Q: The site on this DUF3135 domain-containing protein from Pseudomonadota is mostly helical, with acidic, basic and nonpolar side chains close together. How does an antibody Fv match such a mixed surface when burying any charge costs it its water?

The target is: MAIHNLERLRQTLQELPRRQIALDAFCQTWRQQETLLNQLPPRYRQVMEDLLRRLETGSQFSEESCSYSQHELLDNLAVWLDKAHDAMQGHVG

The starting design is: VH: EVQLVQSGAEVKKPGESLKISCKGSGYTSTSFTIGWVRQMPGKGLEWMGLILSAGFGTEYSPSFQGQVTISADKSITTAYLQWSSLKASDTAMYYCAKPGGRLGIVLSSWGQGTLVTVSS VL: DIVMTQTPLSSPVTLGQPASISCRSSQSLVRYNGINRLSWLQQRPGQPPRLLIYEASNRFSGVPDRFSGSGAGTDFTLKISRVEAEDVGVYYCMQSLLVHLTFGGGTKVEIK

A: We can compare substitutions, each made on the best design so far, called the template. Every structure and binding outcome here is a computer prediction, not a measurement. Numbering runs sequentially along each chain and follows no antibody scheme.

Q: Do heavy-chain Glu59Gln and Lys98Ile together leave affinity intact?

A: No, predicted affinity drops, so the start remains the template. Heavy-chain Glu59 forms a salt bridge with target Lys83, and heavy-chain Lys98 forms one with target Glu72. The variant cannot be placed reliably. Neutralizing both charges plausibly explains the loss, but their shares can't be separated.

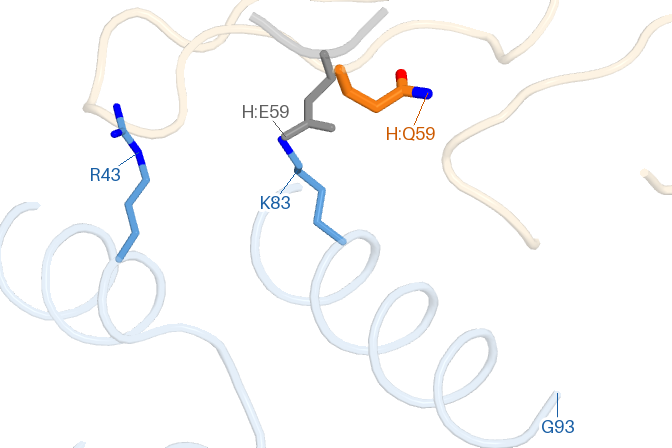
Heavy-chain Glu59Gln, with the old side chain gray, the new one orange, and target Arg43, Lys83 and Gly93 blue. In every panel, a dashed line is a polar contact in that particular model; the text goes by what most predictions agree on, which may be fewer bonds.

Q: Is heavy-chain Arg102Glu an upgrade over the template?

A: No, it's predicted to be a sideways move, and it isn't kept. This CDR-H3 arginine lies against target Leu13 and Leu74, hydrogen-bonds to His71 and pairs with Asp75. Glutamate only grazes the target, though the backbone of neighboring heavy-chain Gly101 gains a hydrogen bond to target Asp75, which may partly compensate.

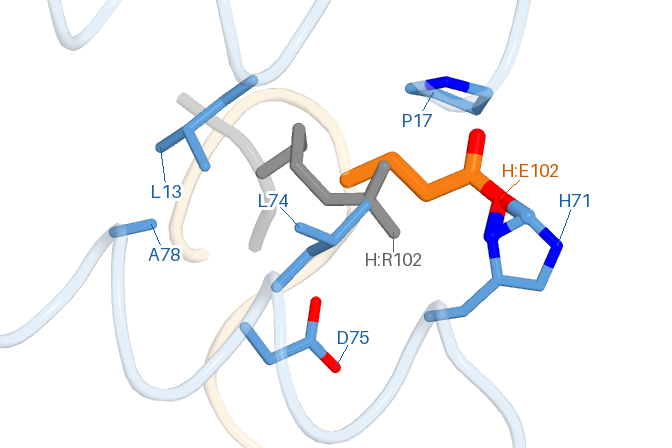
Heavy-chain Arg102Glu beside target Leu13, Pro17, His71, Leu74 and Asp75.

Q: Is the heavy-chain Arg102Leu variant a weaker or stronger partner?

A: Neither, by prediction, so arginine stays. Leucine gives up the salt bridge but rests on target Pro17 and Leu74 and retains the backbone hydrogen bond to Asp75. The positive charge seems to bring little net benefit.

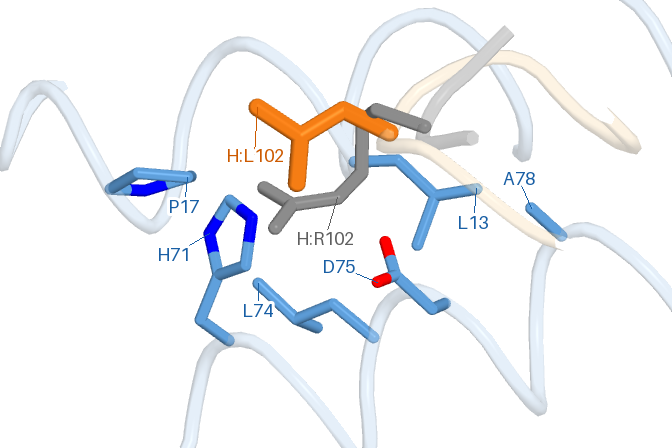
Heavy-chain Arg102Leu with target Leu13, Pro17, Leu74 and Asp75.

Q: Would heavy-chain Phe32Tyr hurt how the binder sticks?

A: No real effect is expected, and the template is unchanged. The CDR-H1 phenylalanine only brushes target Asn76, and tyrosine makes no consistent contact, so its hydroxyl apparently finds no partner on the target.

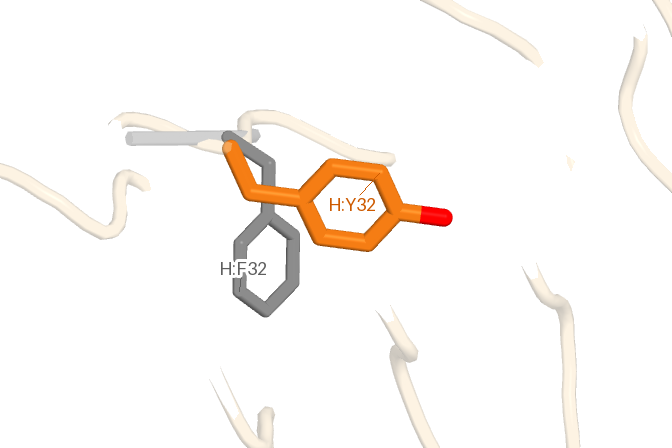
Heavy-chain Phe32Tyr, with no target residue near enough to draw.

Q: Rank heavy-chain Glu59Arg against the template: which binds more strongly?

A: The template is predicted to, and it stays. The CDR-H2 glutamate contacts target Gly93 and pairs with Lys83. The variant's binding geometry is uncertain, but arginine would presumably turn attraction to that lysine into repulsion.

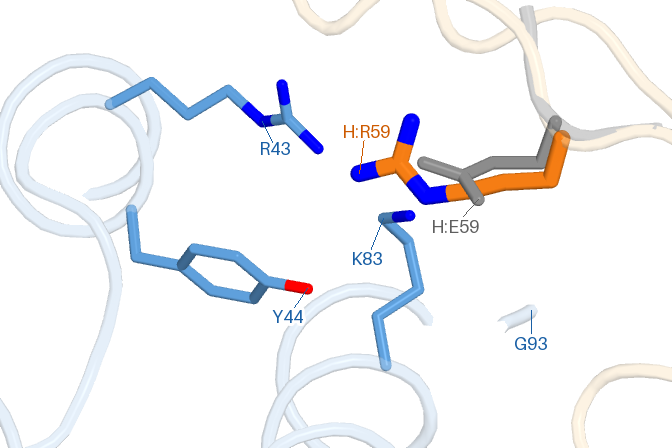
Heavy-chain Glu59Arg, overlaid on the template's pose, near target Arg43, Tyr44, Lys83 and Gly93.

Q: Does affinity survive heavy-chain Ala54Lys with Lys98His?

A: No, computed affinity falls, and both are dropped. Heavy-chain Ala54, in CDR-H2, sits close to target Val47, Asp50 and Leu51, where lysine may be too long. In CDR-H3, a mostly neutral histidine would be a poor replacement in the salt bridge to target Glu72. No dependable structure emerges, and either substitution could be responsible.

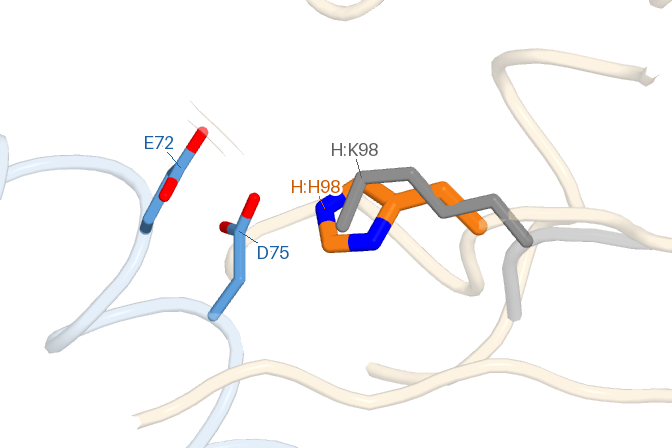
Heavy-chain Lys98His with target Glu72 and Asp75.

Q: Does heavy-chain Thr30Tyr improve on the template?

A: No, it's modelled as level and isn't adopted. The CDR-H1 threonine hardly reaches target Arg54. Tyrosine lies against target Arg54 and Leu73 and makes a backbone hydrogen bond to Asn76, while heavy-chain Ser31 gains contact with target Glu72. The contacts don't explain why this brings no gain.

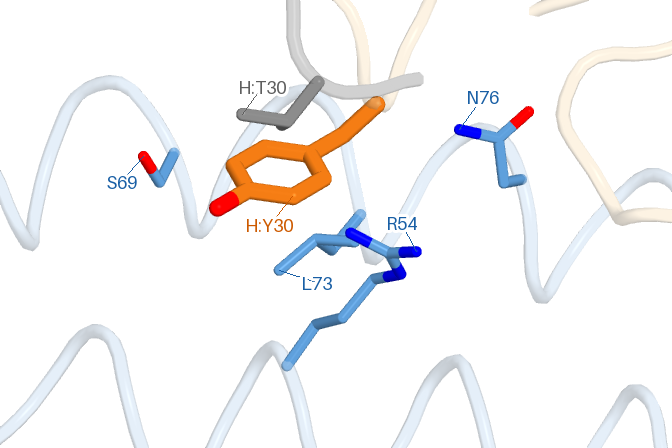
Heavy-chain Thr30Tyr among target Arg54, Ser69, Leu73 and Asn76.

Q: Does light-chain Tyr32Ser make a weaker or stronger partner?

A: Stronger, the prediction says, and it becomes the template. The CDR-L1 tyrosine touches target Ile3, Leu6, Glu7 and His85 and hydrogen-bonds to Arg10. Serine trades these for a hydrogen bond to target Glu7, and light-chain Arg31 settles against target Arg10. A small polar group may suit this charged patch better than a bulky ring.

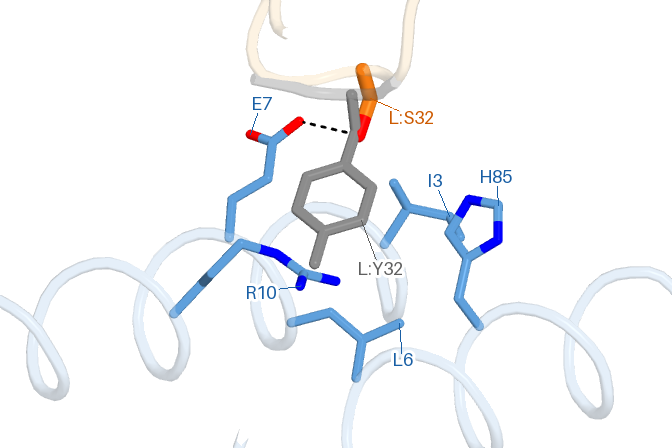
Light-chain Tyr32Ser with target Ile3, Leu6, Glu7, Arg10 and His85.

Q: Would heavy-chain Leu52Asn plus Gly101Ala hurt binding?

A: Yes, they're predicted to hurt badly, and neither is kept. Heavy-chain Leu52, in CDR-H2, rests on target Asn76, while heavy-chain Gly101, in CDR-H3, skims target Asp75 and Ala78. The variant has no well-defined placement. Asparagine sacrifices nonpolar surface and alanine may crowd or strain the loop, but this trial isolates neither effect.

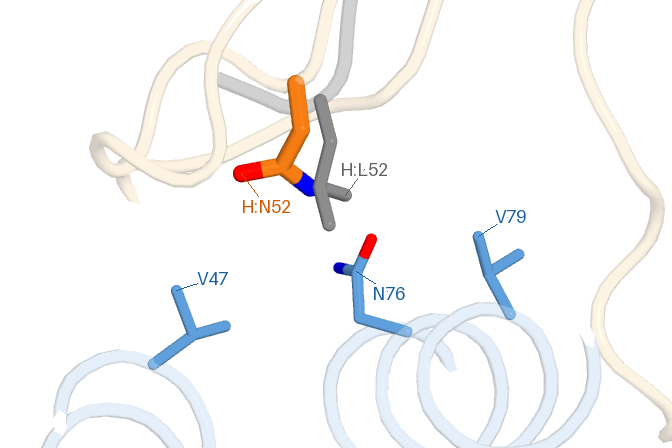
Heavy-chain Leu52Asn, overlaid on the template's pose, near target Val47, Asn76 and Val79.

Q: Which binds more strongly, the template or heavy-chain Phe56Tyr with light-chain Arg37Asn?

A: The template, by a wide predicted margin, so it stands. Heavy-chain Phe56, in CDR-H2, nestles among target Arg43, Tyr44, Val47, Trp80 and Lys83. Light-chain Arg37, in CDR-L1, forms a salt bridge with target Asp82. The variant's contacts are unresolved, so the cost could come from burying a hydroxyl, losing the bridge, or both.

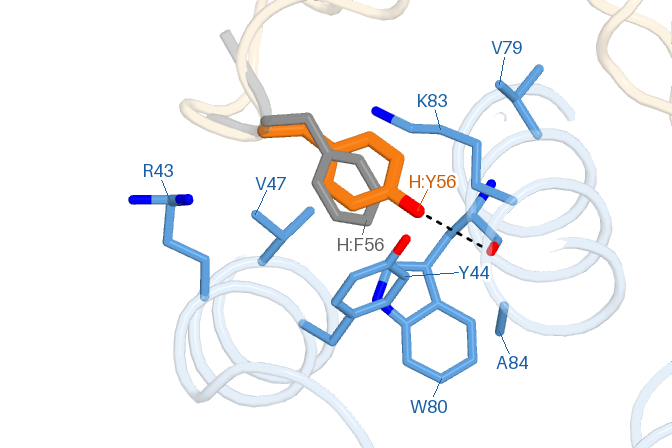
Heavy-chain Phe56Tyr among target Arg43, Tyr44, Val47, Trp80 and Lys83.

Q: Does light-chain Leu97Tyr leave affinity intact?

A: Predicted affinity actually increases, and this is the new template. The CDR-L3 leucine scarcely meets target Asp86, whereas tyrosine lies against His85. Light-chain Leu98 also gains contact with target Asp86, and heavy-chain Glu59 with target Gly93. The ring's reach and these gains seem to outweigh changes at target Arg10, which loses its packing with light-chain Arg31 and now sits near the like charge of light-chain Arg37.

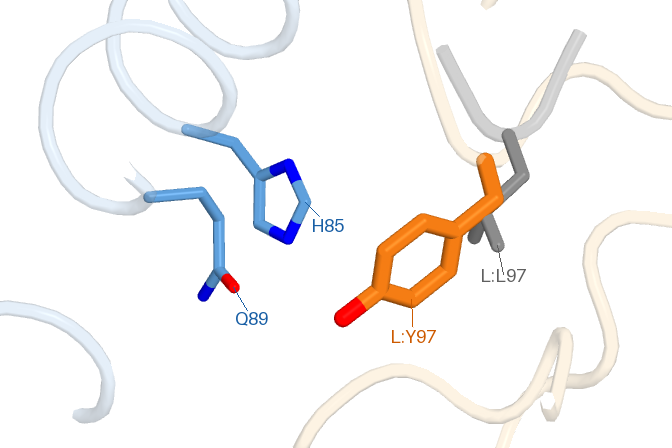
Light-chain Leu97Tyr beside target His85 and Gln89.

Q: Is heavy-chain Gly101Lys an upgrade?

A: No, it's a predicted downgrade, so glycine stays. Where glycine just skims target Asp75 and Ala78, lysine reaches Asp82 for a salt bridge. However, hydrogen bonds vanish between heavy-chain Thr33 and target Asn76, and between light-chain Ser32 and target Glu7. Accommodating the long side chain may shift the wider interface.

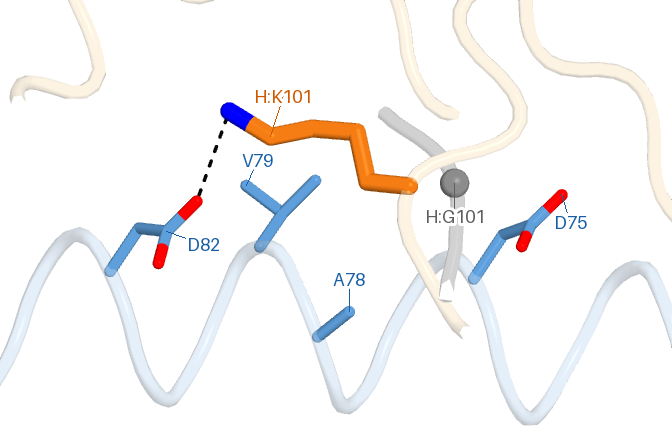
Heavy-chain Gly101Lys with target Asp75, Ala78, Val79 and Asp82.

Q: Is the heavy-chain Phe56Arg variant a weaker or stronger partner?

A: Far weaker in the prediction, and it is discarded. Phenylalanine fills the pocket around target Tyr44, Val47 and Trp80, while the variant finds no convincing fit. Arginine probably loses that ring packing and brings positive charge close to target Arg43 and Lys83.

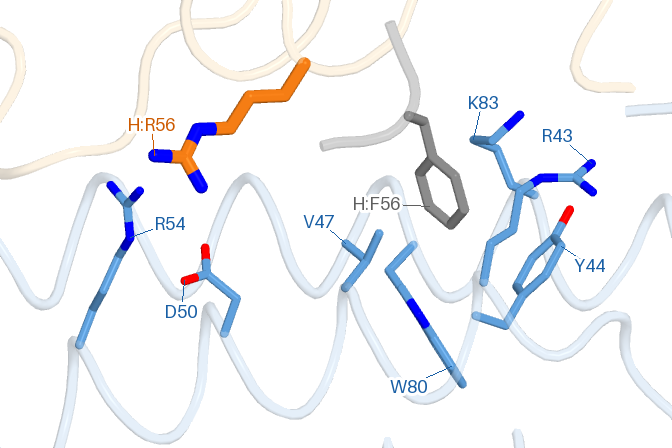
Heavy-chain Phe56Arg, overlaid on the template's pose, among target Arg43, Tyr44, Val47, Trp80 and Lys83.

Q: Would heavy-chain Arg102Lys hurt the binder's hold?

A: No, little change is predicted, and the template remains. Lysine still lies along target Leu13 and Leu74 but lacks arginine's bonds to His71 and Asp75. Those bonds may do little more than repay the cost of shedding water.

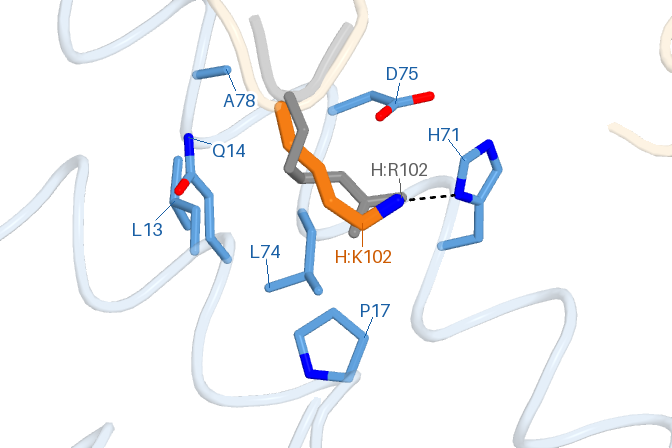
Heavy-chain Arg102Lys near target Leu13, His71, Leu74 and Asp75.

Q: How does heavy-chain Ala54Asn with light-chain Arg31Asn rank against the template?

A: The template is computed to bind much more strongly and is retained. Heavy-chain Ala54 lightly touches target Val47, Asp50, Leu51 and Asn76. Light-chain Arg31, in CDR-L1, pairs with target Asp82 and hydrogen-bonds to His85, though it sits near the like charge of target Arg10. Without a trustworthy variant structure, crowding at the first site and lost bonds at the second are both possible causes.

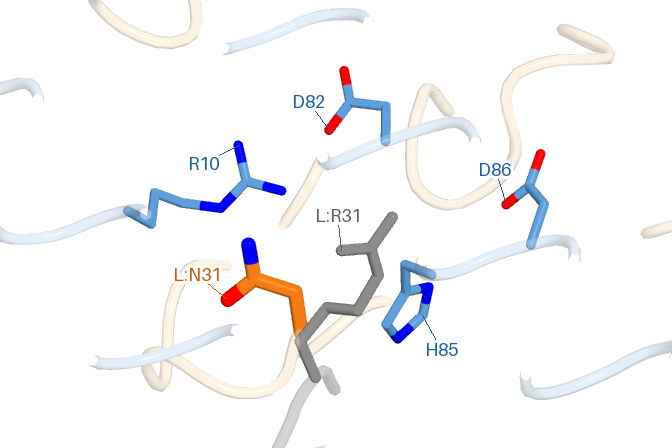
Light-chain Arg31Asn with target Arg10, Asp82, His85 and Asp86.

Q: Is affinity preserved with heavy-chain Arg102Ser and light-chain Arg37Asn?

A: No, predicted affinity drops sharply, and both are set aside. They remove salt bridges to target Asp75 and Asp82 respectively, and how the variant would sit is unclear. Heavy-chain position 102 tolerates other substitutions, whereas both pairs containing light-chain Arg37Asn fare badly. Suspicion therefore falls on the light-chain substitution, though it isn't tested alone.

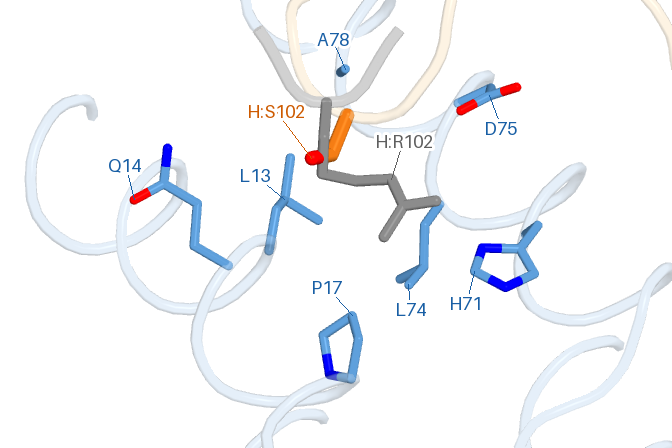
Heavy-chain Arg102Ser beside target Leu13, His71, Leu74 and Asp75.

Q: Are light-chain Arg31Tyr and Leu98Arg together an upgrade?

A: Yes, a predicted upgrade, and both enter the template. Light-chain Tyr31 keeps the packing against target His85, replaces the salt bridge to Asp82 with a hydrogen bond, and removes a positive charge near Arg10. In CDR-L3, light-chain Leu98 simply rests on target Asp86 and His91, whereas arginine pairs with the first and hydrogen-bonds to the second. Both substitutions plausibly improve the charge match, but neither can take sole credit.

Elsewhere, heavy-chain Pro99 and Gly101 gain contacts with target Val79 and Asp75 respectively. Heavy-chain Thr28 loses its backbone bond to target Glu72, and heavy-chain Glu59 its packing against target Lys83 and Gly93.

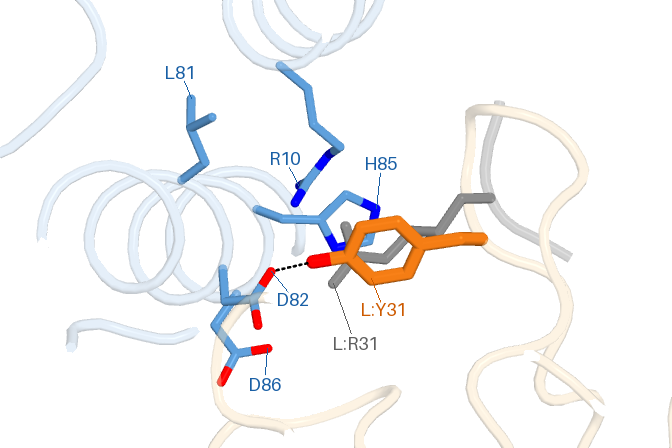
Light-chain Arg31Tyr among target Arg10, Leu81, Asp82, His85 and Asp86.

Q: Does heavy-chain Arg102Gly give a weaker or stronger partner?

A: Apparently neither, as modelled, so the template holds. Glycine loses the contacts with target His71 and Leu74 and the salt bridge to Asp75, retaining only the backbone hydrogen bond to that aspartate. Heavy-chain Glu59 regains contact with target Gly93. Even removing this well-connected side chain seems to cost little.

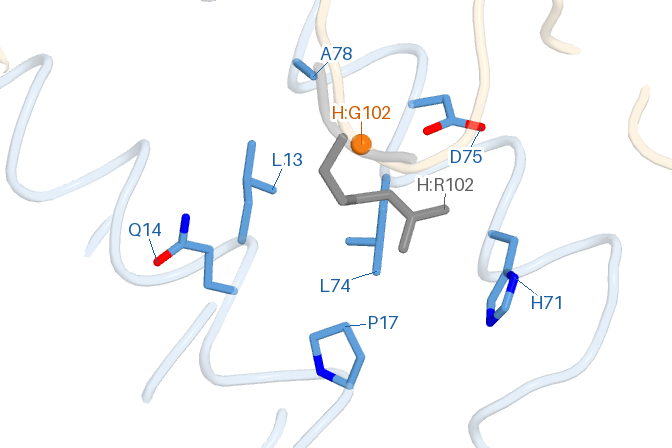
Heavy-chain Arg102Gly with target Leu13, His71, Leu74 and Asp75.

Q: Which design is best overall?

A: The one carrying light-chain Arg31Tyr, Tyr32Ser, Leu97Tyr and Leu98Arg, with the heavy chain unchanged. It is predicted to bind far better than the start, and its interface is modelled with confidence.

Its sequence is: VH: EVQLVQSGAEVKKPGESLKISCKGSGYTSTSFTIGWVRQMPGKGLEWMGLILSAGFGTEYSPSFQGQVTISADKSITTAYLQWSSLKASDTAMYYCAKPGGRLGIVLSSWGQGTLVTVSS VL: DIVMTQTPLSSPVTLGQPASISCRSSQSLVYSNGINRLSWLQQRPGQPPRLLIYEASNRFSGVPDRFSGSGAGTDFTLKISRVEAEDVGVYYCMQSYRVHLTFGGGTKVEIK

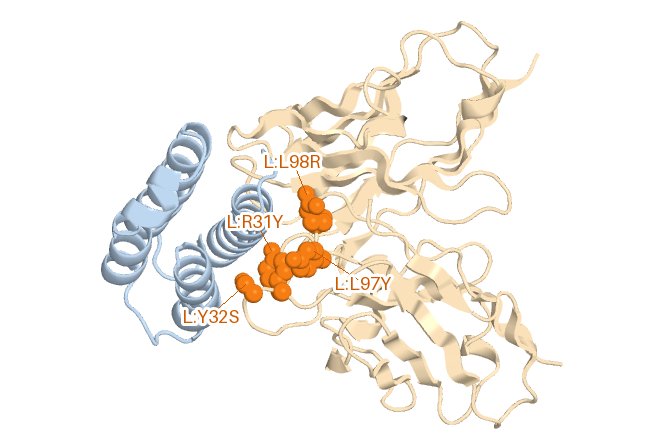
The whole final complex, with the target pale blue, the binder pale orange and the side chains that differ from the start as orange spheres.

Q: What does this target want from a binder?

A: On the heavy chain, the predictions favor a nonpolar ring at Phe56 for the pocket around target Tyr44, Val47 and Trp80, and an acid at heavy-chain position 59 facing target Lys83. They also favor glycine at heavy-chain position 101. Evidence from paired substitutions, which is less certain, supports keeping heavy-chain Leu52 nonpolar, heavy-chain Ala54 small, heavy-chain Lys98 opposite target Glu72, and light-chain Arg37 opposite target Asp82.

The predicted gains come from the light chain: small, polar Ser32, aromatic Tyr97, and Tyr31 together with Arg98. In the final model, light-chain Tyr31, Tyr97 and Arg98 engage target Asp82, His85, Asp86, Gln89 and His91, while light-chain Asn33 supplies the hydrogen bond to target Glu7.

The predictions argue against arginine at heavy-chain positions 56 and 59 and lysine at 101. They also caution against judging a residue by its contacts alone: heavy-chain Thr30Tyr adds contacts without a computed benefit, and heavy-chain Arg102 can lose its whole side chain with little computed change.